# A minibinder against a bacterial NmrA-like domain-containing protein

The target, an NmrA-like domain-containing protein or possibly one domain of it: MPGKILVTGATGNVGSSLIPNLIAMGATVRALVRDESKAQGLRDQGVEVVSGDLDKPETLEAAFSGVDKVFLITAPNPNQVTQARNAIAAAKRAGSPHIVRLSAGAVKDMPGALPRVSAQHAEIDVELKASGLPYTILRPHNFMQNTFMAAQTVASDGAVYLPMKEGKLGMIDLRDIVDVAAKVLTEAGHEGKTYGLTGPASISYHDIAAGLSKALGKEVKYVDVPPEAAREAMVGMGLPEWIVGALNEYNKAFSEGSGDFTTNDFEEITGHPARSYETFARDFAQAFSPAGAPAP

The starting binder, 81 residues long: MKEHINFKFKKGLSDEEKKKELLEEMREFLKELDEGTVSKESLENAIKQLEKSDPSKVYKRFKYYLMFPYFNIFLKIYFEN

In silico complex, binder last:
């Protein structure tokens, strides 16, 4: 019996994809939202909606009350550690439900400073492990869905422009992250575990371009660009400075090989292999084609 | 789905008119984005940059803003949970 599960970040891509699975598995789902006026889709699915703000610890009591597990998602931002700390404290006050946290595991241990997003997740995970709460930590690698950023240039130019050099990534499909999260939230035996979640292979952007070429039936190339040009493009797209810095740090780490690994944890948990990039590219080929891309 | 801009300039527009049409389209799309999101902040910043831009460079510099709905999917996955 899966019990009552609080989902933070319920309107984001991971949370909104997870919730139908939890319901189908017999869980009662509560969603923490900042703005209840945008939650009708959740209520239509039978989700209990509770307002609260992870930045404001005094708003969290109702959301955390009476739940068996919490799926804790916090978006990367300068205040992320504080938000997670507030959630941990609220969980402790509420009777210590099992916390399943969506962390990050896109880089190996490396000399020098971690990318800021990885550093924040690492700090939160240390605090969660020390909190006394029952916990499970999911550390996904870079999402295959991140390649949607290249959809227009693939459609228009047949090219992916990034500063990755020959760096390889154990990229994972978001759908596989959701499948593991649902299994961990509804099954016993996952307390005290940290799982590294990767795809089945560590792949370069040349491999990603080849996967797209096969899926689209046309040539797609990876074009390595200087890091400065990539940064200028991000600024030109209007990304806030903190986000530009975060992405620049990951680009550098990946280009230096810090993402070149896979784990077996997905397959050990689920009993089957994770989706390949070839499968992802085939499933989402429309998003990379002229029919799926914005028209000029 | 309201995750992309399907935009095409009318024939015969001056560079100033093209800039104006693109700004209008971006502002309409902005109304559909949620307050407090990286997606909305990014589009607001892009509008400010476009407002200051030389009209003769609008299409070349801002073609990535025409791709913004696909980039918005990326931002939502990675930064907005």
């Amino acid at each position: 019996m899966p019990g009552k599960i609080l989902v933070t970040g319920a309107t984001g891509n991971v949370g909104s994809s997870l919730i139908p699975n939890l319901i189908a598995m017999g869980a009662t789902v509560r969603a923490l939202v900042r703005d209840e006026s945008k939650a009708q889709g959740l209520r239509d699915q039978g989700v209990e909606v509770v307002s609260g703000d992870l930045d404001k610890p005094e708003t969290l009591e109702a959301a955390f009350s009476g739940v068996d597990k919490v799926f804790l998602i916090t978006a990367p931002n300068p205040n992320q550690v504080t938000q997670a700390r507030n959630a941990i404290a609220a969980a402790k006050r509420a009777g210590s439900p099992h916390i399943v946290r969506l962390s990050a595991g896109a880089v190996k241990d490396m000399p020098g400073a971690l990318p800021r997003v990885s550093a924040q997740h690492a700090e939160i995970d240390v605090e969660l492990k020390a909190s006394g709460l029952p916990y499970t930590i999911l550390r996904p690698h870079n999402f295959m869905q991140n390649t949607f950023m290249a959809a227009q240039t693939v459609a228009s130019d047949g090219a992916v422009y990034l500063p990755m050099k020959e760096g390889k990534l154990g990229m994972i499909d978001l759908r596989d992250i959701v499948d593991v999260a649902a299994k961990v939230l509804t099954e016993a035996g996952h307390e005290g575990k940290t799982y590294g979640l990767t795809g089945p292979a560590s792949i370069s952007y040349h491999d990603i371009a080849a996967g797209l070429s096969k899926a689209l039936g046309k040539e797609v190339k990876y074009v390595d660009v200087p890091p400065e040009a990539a940064r200028e493009a991000m600024v030109g797209m209007g990304l806030p400075e903190w986000i530009v810095g975060a992405l620049n740090e990951y680009n550098k780490a990946f280009s230096e090989g810090s993402g070149d690994f896979t784990t077996n944890d997905f397959e050990e948990i689920t009993g089957h292999p994770a989706r390949s990039y070839e499968t992802f590219a085939r499933d989402f080929a429309q998003a990379f084609s002229p029919a799926g891309a914005p028209a000029p | 789905m309201k995750e992309h801009i399907n935009f095409k300039f009318k024939k015969g527009l001056s560079d100033e008119e093209k800039k104006k049409e693109l700004l209008e389209e971006m502002r309409e799309f902005l109304k559909e984005l949620d307050e407090g999101t990286v997606s909305k902040e990014s589009l607001e910043n892009a509008i400010k940059q476009l407002e200051k831009s030389d009209p003769s460079k609008v299409y070349k510099r801002f073609k990535y803003y025409l791709m913004f709905p696909y980039f918005n999917i990326f931002l939502k996955i990675y930064f907005e949970n």

The site on the target includes a largely helical stretch from Phe143 to Gln152 and a run of helix and loop from Glu232 to Leu247, both rich in nonpolar side chains. Loops around Thr11, Ala75 and Pro290 also contribute. All structures here are modeled, and every verdict on binding is a prediction drawn from them rather than a measurement.

Each candidate is made from the baseline, the best design so far. At first that is the starting binder, which has no reliable placement on the target.

## Helix 4 and the binder's loops

Q: Is the Tyr70→Gly candidate a stronger binder?

A: No, it is predicted to be weaker, and we keep Tyr70. Neither version docks convincingly, so contacts cannot tell us why. The position lies in the binder's helix 4, where glycine removes an aromatic ring and may also make the helix less stable.

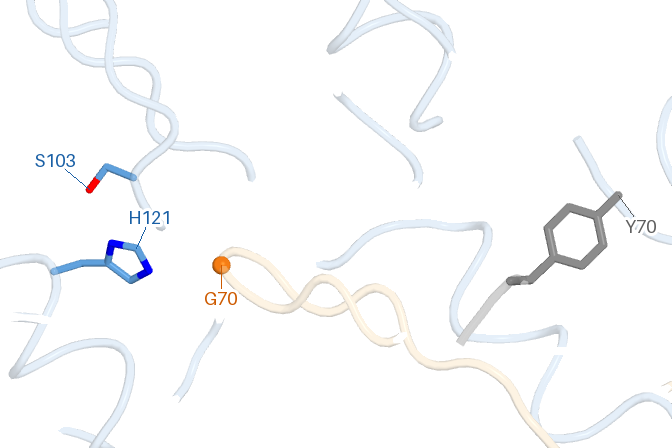
Tyr70→Gly, with the old binder laid onto the new pose, shows the old side chain in gray, the new residue in orange, and target Ser103 and His121 in blue. Dashes in these pictures mark polar contacts in a single prediction; the text follows the consensus of the predictions, so the two can differ.

Q: Relative to the baseline, do Asp34→Pro, Lys52→Asn and Lys57→Asp together make a tighter or a looser binder?

A: Far tighter, by prediction, and this becomes the baseline. The binder now has a defined pose, yet the new residues hardly meet the target. Pro34, in a loop, grazes target Lys38, while Asn52 in helix 3 and Asp57 in the following loop make no lasting contact. The effect may come through the binder's shape or charge, and we cannot credit any single change.

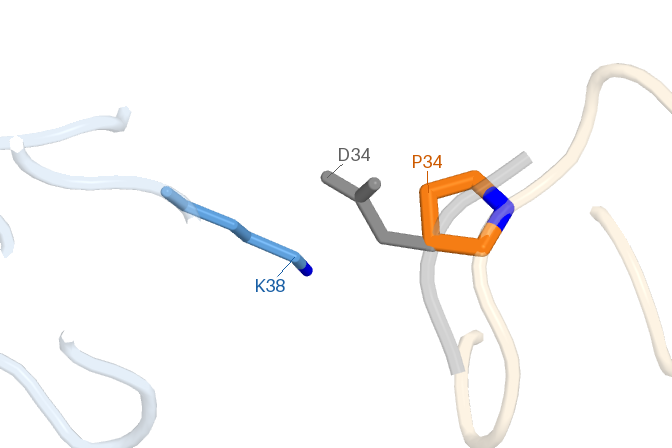
Asp34→Pro is shown with target Lys38.

## Helix 3 and the surface around target Pro240

Q: Does the Glu41→Met candidate retain less affinity than the baseline?

A: Yes, it is predicted to retain far less, so Glu41 stays. This helix 3 glutamate rests against target Pro240, and with methionine the binder has no dependable pose. Perhaps glutamate suits a partly exposed position, laying its carbons against the proline while its charge stays in water.

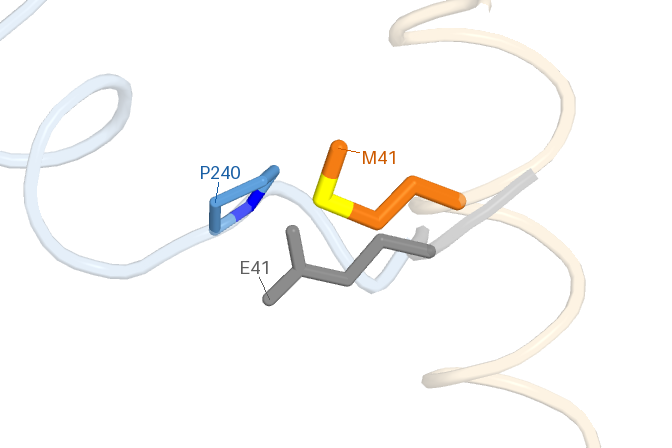
Glu41→Met is shown with target Pro240.

Q: Would Val38→Asn, Ala46→Gly and Phe68→Tyr together be a step backward?

A: Yes, predicted binding worsens greatly, and the baseline stands. Beforehand, binder Val38 nestles against target Pro240 and Ile243. Ala46, also in helix 3, skims target Gly236 through Gly238, and Phe68 in helix 4 brushes target Met237. Afterward, the binder cannot be placed reliably. Polar groups facing nonpolar surface could be responsible, as could a glycine within a helix, but this candidate does not separate them.

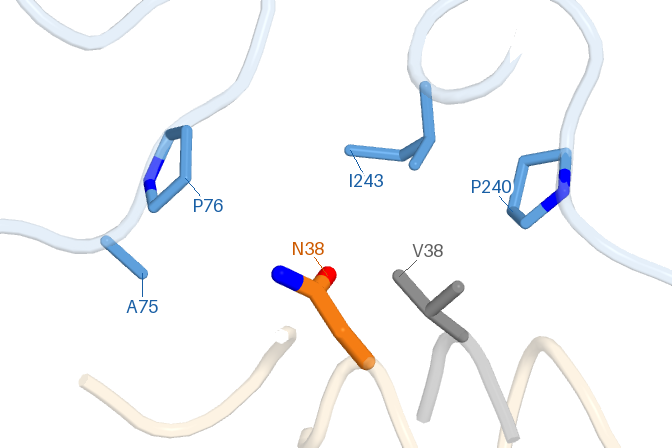
Val38→Asn is shown with target Ala75, Pro76, Pro240 and Ile243.

## Polar contacts and the binder's tail

Q: Is the Leu66→Lys candidate a stronger binder?

A: Yes, it is computed to be stronger, and Lys66 joins the baseline. In helix 4, leucine lies against target Gln152, whereas lysine only grazes it. Farther along, binder Ile73 gains contact with target Pro294. A small adjustment of the helix may be involved, since the contact at position 66 does not itself explain the gain.

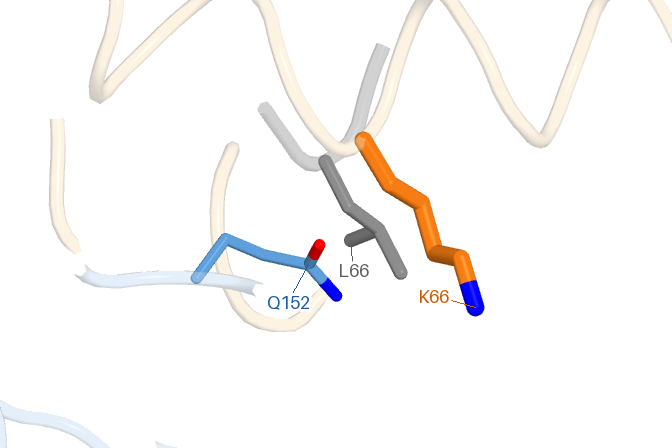
Leu66→Lys is shown with target Gln152.

Q: Compared with the baseline, does the Glu80→Lys candidate bind more tightly or more loosely?

A: Neither; its predicted affinity is about the same, and we keep Glu80. In the binder's terminal loop, either residue makes only glancing contact with target Ala75. Since reversing the charge does so little, charge probably matters little here.

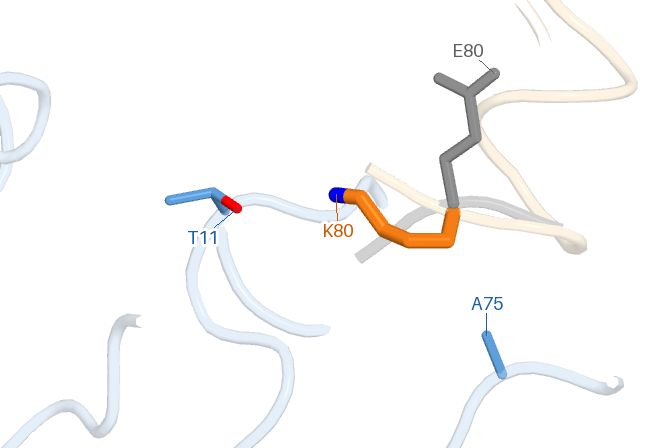
Glu80→Lys is shown with target Thr11 and Ala75.

Q: Does Gln49→Met leave the binder with less affinity?

A: No, it is expected to retain about as much, and Gln49 stays. From helix 3, glutamine forms a hydrogen bond to the backbone of target Val235. Methionine gives that up and leans on target Val235 and Gly236, so nonpolar packing may make up for the lost bond.

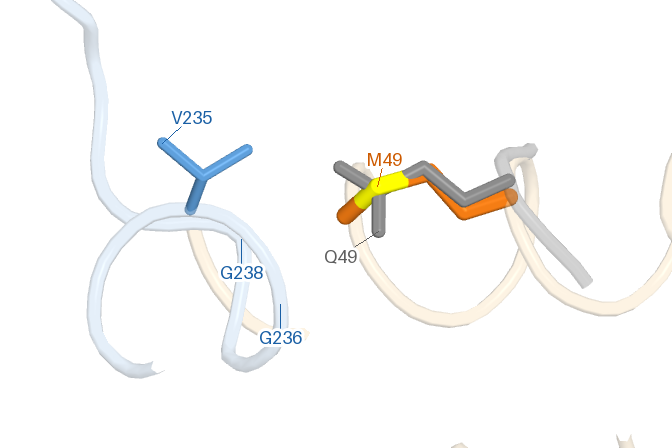
Gln49→Met is shown with target Val235, Gly236 and Gly238.

## Along helix 4

Q: Would Ile77→Phe set this binder back?

A: Yes, modeled binding worsens, so we keep Ile77. Isoleucine fits against target Asn13, Phe143 and Gln145. Phenylalanine keeps Asn13 and Gln145 but leaves Phe143, reaching target Phe148 and Leu174 instead. The rigid ring apparently suits this spot less well than a compact branched chain, despite its longer reach.

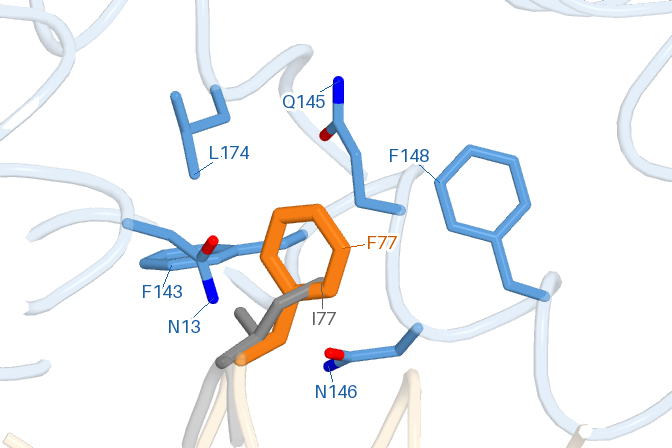
Ile77→Phe is shown with target Asn13, Phe143, Gln145, Asn146, Phe148 and Leu174.

Q: Does Pro69→Leu make a stronger binder?

A: Yes, the prediction is stronger binding, and Leu69 is carried forward. Neither residue keeps in contact with the target. However, neighboring binder Phe68 now settles onto target Met237, while binder Lys60 loses its salt bridge to target Glu232. Proline cannot donate a helix's backbone hydrogen bond, so replacing it may make helix 4 more regular and present its neighbors better.

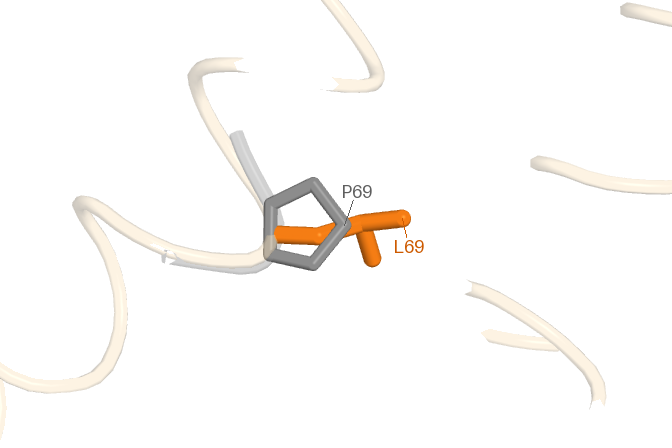
Pro69→Leu is shown with no target residue near enough to draw.

Q: Against this baseline, is the Tyr59→Asp candidate tighter or looser?

A: Neither; computed affinity roughly matches, and Tyr59 remains. This position, early in helix 4, has no persistent target contact before or after, which may be why such different side chains are tolerated.

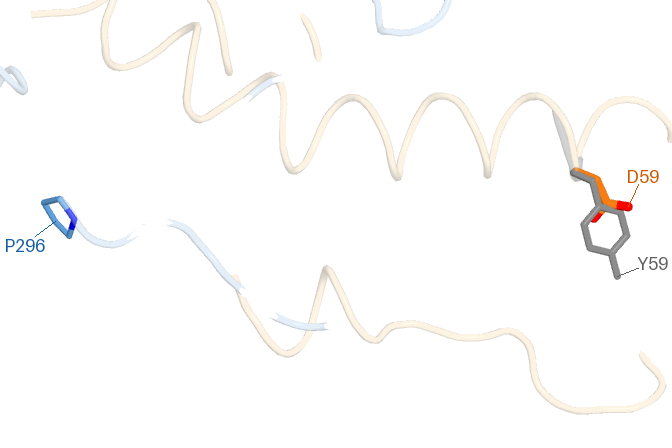
Tyr59→Asp is shown with target Pro296.

Q: Does a candidate with Val38→Glu, Lys66→Ile and Phe71→Met retain less affinity than the baseline?

A: Yes, far less by prediction, and none of these changes is kept. At binder position 38, glutamate holds on to target Ile243 but loses Pro240. Ile66 lies against target Gln152, as Lys66 does in the current baseline. Binder Phe71 spans target Met149, Met237, Leu239 and Leu247, whereas methionine reaches only Met149 and Leu239.

The pose also moves. Binder Tyr64 gains target Met237 and binder Phe74 gains target Phe148, while binder Phe68, Tyr70 and Ile73 lose target Met237, Gln152 and Phe148, respectively. A charge beside nonpolar surface and the loss of a broad ring are both plausible causes, but neither is isolated.

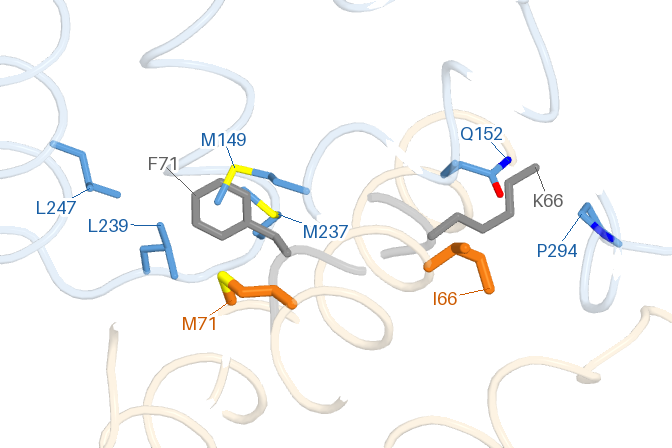
Phe71→Met and Lys66→Ile are shown with target Met149, Gln152, Met237, Leu239, Leu247 and Pro294.

## Beside target Gln152 and Val235

Q: Would Lys66→Arg be a step backward?

A: No, the prediction is more like standing still, and Lys66 stays. Lysine rests on target Gln152, and arginine touches it only lightly. The positive charge is preserved, and the closeness of this contact seems to matter little.

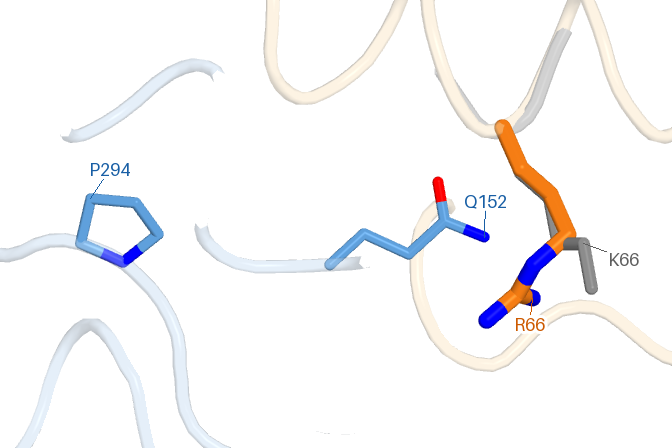
Lys66→Arg is shown with target Gln152 and Pro294.

Q: With Leu69 now in the binder, does Gln49→Met strengthen binding?

A: No, it is predicted to bind about as well, and we again keep Gln49. The hydrogen bond to the backbone of target Val235 gives way to packing against Gly236. Elsewhere, binder Tyr64 gains target Met237 and binder Ile77 loses target Gln145. These exchanges appear to balance.

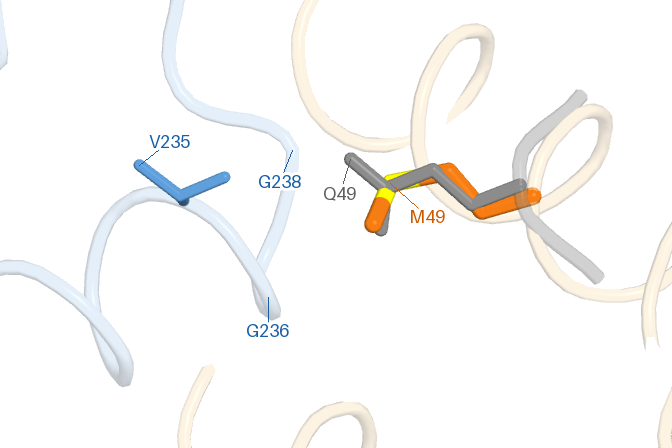
Gln49→Met is shown beside target Val235, Gly236 and Gly238.

Q: Relative to the baseline, is the Lys66→Leu candidate tighter or looser?

A: Neither; modeled affinity is about level, and the baseline keeps Lys66. Both side chains lie against target Gln152, and with leucine, binder Tyr70 gains target Pro294. Lysine came out ahead of leucine earlier, so its advantage may depend on the surrounding helix, which has since acquired Leu69. We cannot conclude that this position needs a charge.

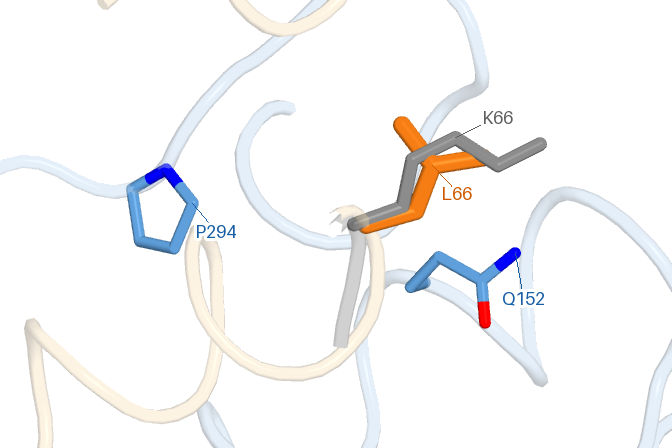
Lys66→Leu is shown with target Gln152 and Pro294.

## The whole interface

The best design carries Asp34→Pro, Lys52→Asn, Lys57→Asp, Leu66→Lys and Pro69→Leu. It has a confidently modeled interface and is predicted to bind far better than the start.

Its sequence: MKEHINFKFKKGLSDEEKKKELLEEMREFLKELPEGTVSKESLENAIKQLENSDPSDVYKRFKYYKMFLYFNIFLKIYFEN

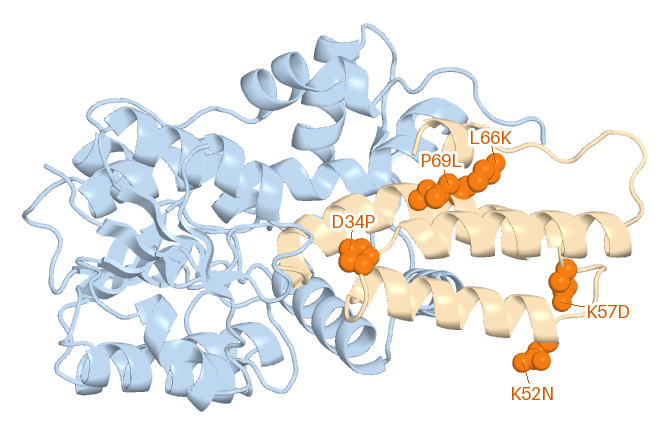
The final complex shows the target in pale blue and the binder in pale orange, with side chains that differ from the start as orange spheres.

The predictions favor a helix 4 with a broad nonpolar face. Binder Phe71 and Phe74 share target Met149 and Leu247, binder Met67 and Phe68 cover target Met237, and binder Ile73 meets target Phe148. The binder's Tyr64, Tyr70 and Phe79 extend this face, and position 77 favors isoleucine over phenylalanine.

On helix 3, they favor keeping small, nonpolar Val38 and charged Glu41 beside target Pro240. Binder Asn45 and Gln49 form hydrogen bonds to the target's backbone, though methionine serves about equally at 49. In the tail, binder Asn81 forms hydrogen bonds with target Thr11 and Ala75. Many of these residues, including Val38 and Phe71, are never changed alone, so their individual importance is inferred.

Away from close contact, the predictions favor leucine over proline at binder position 69, and Pro34, Asn52 and Asp57 as a set. Positions 59 and 80 tolerate the replacements tried, and in the final design position 66 accepts lysine, arginine or leucine. The predictions weigh against glycine at 70, methionine at 41, phenylalanine at 77, and the combinations that make position 38 polar while altering Phe68 or Phe71.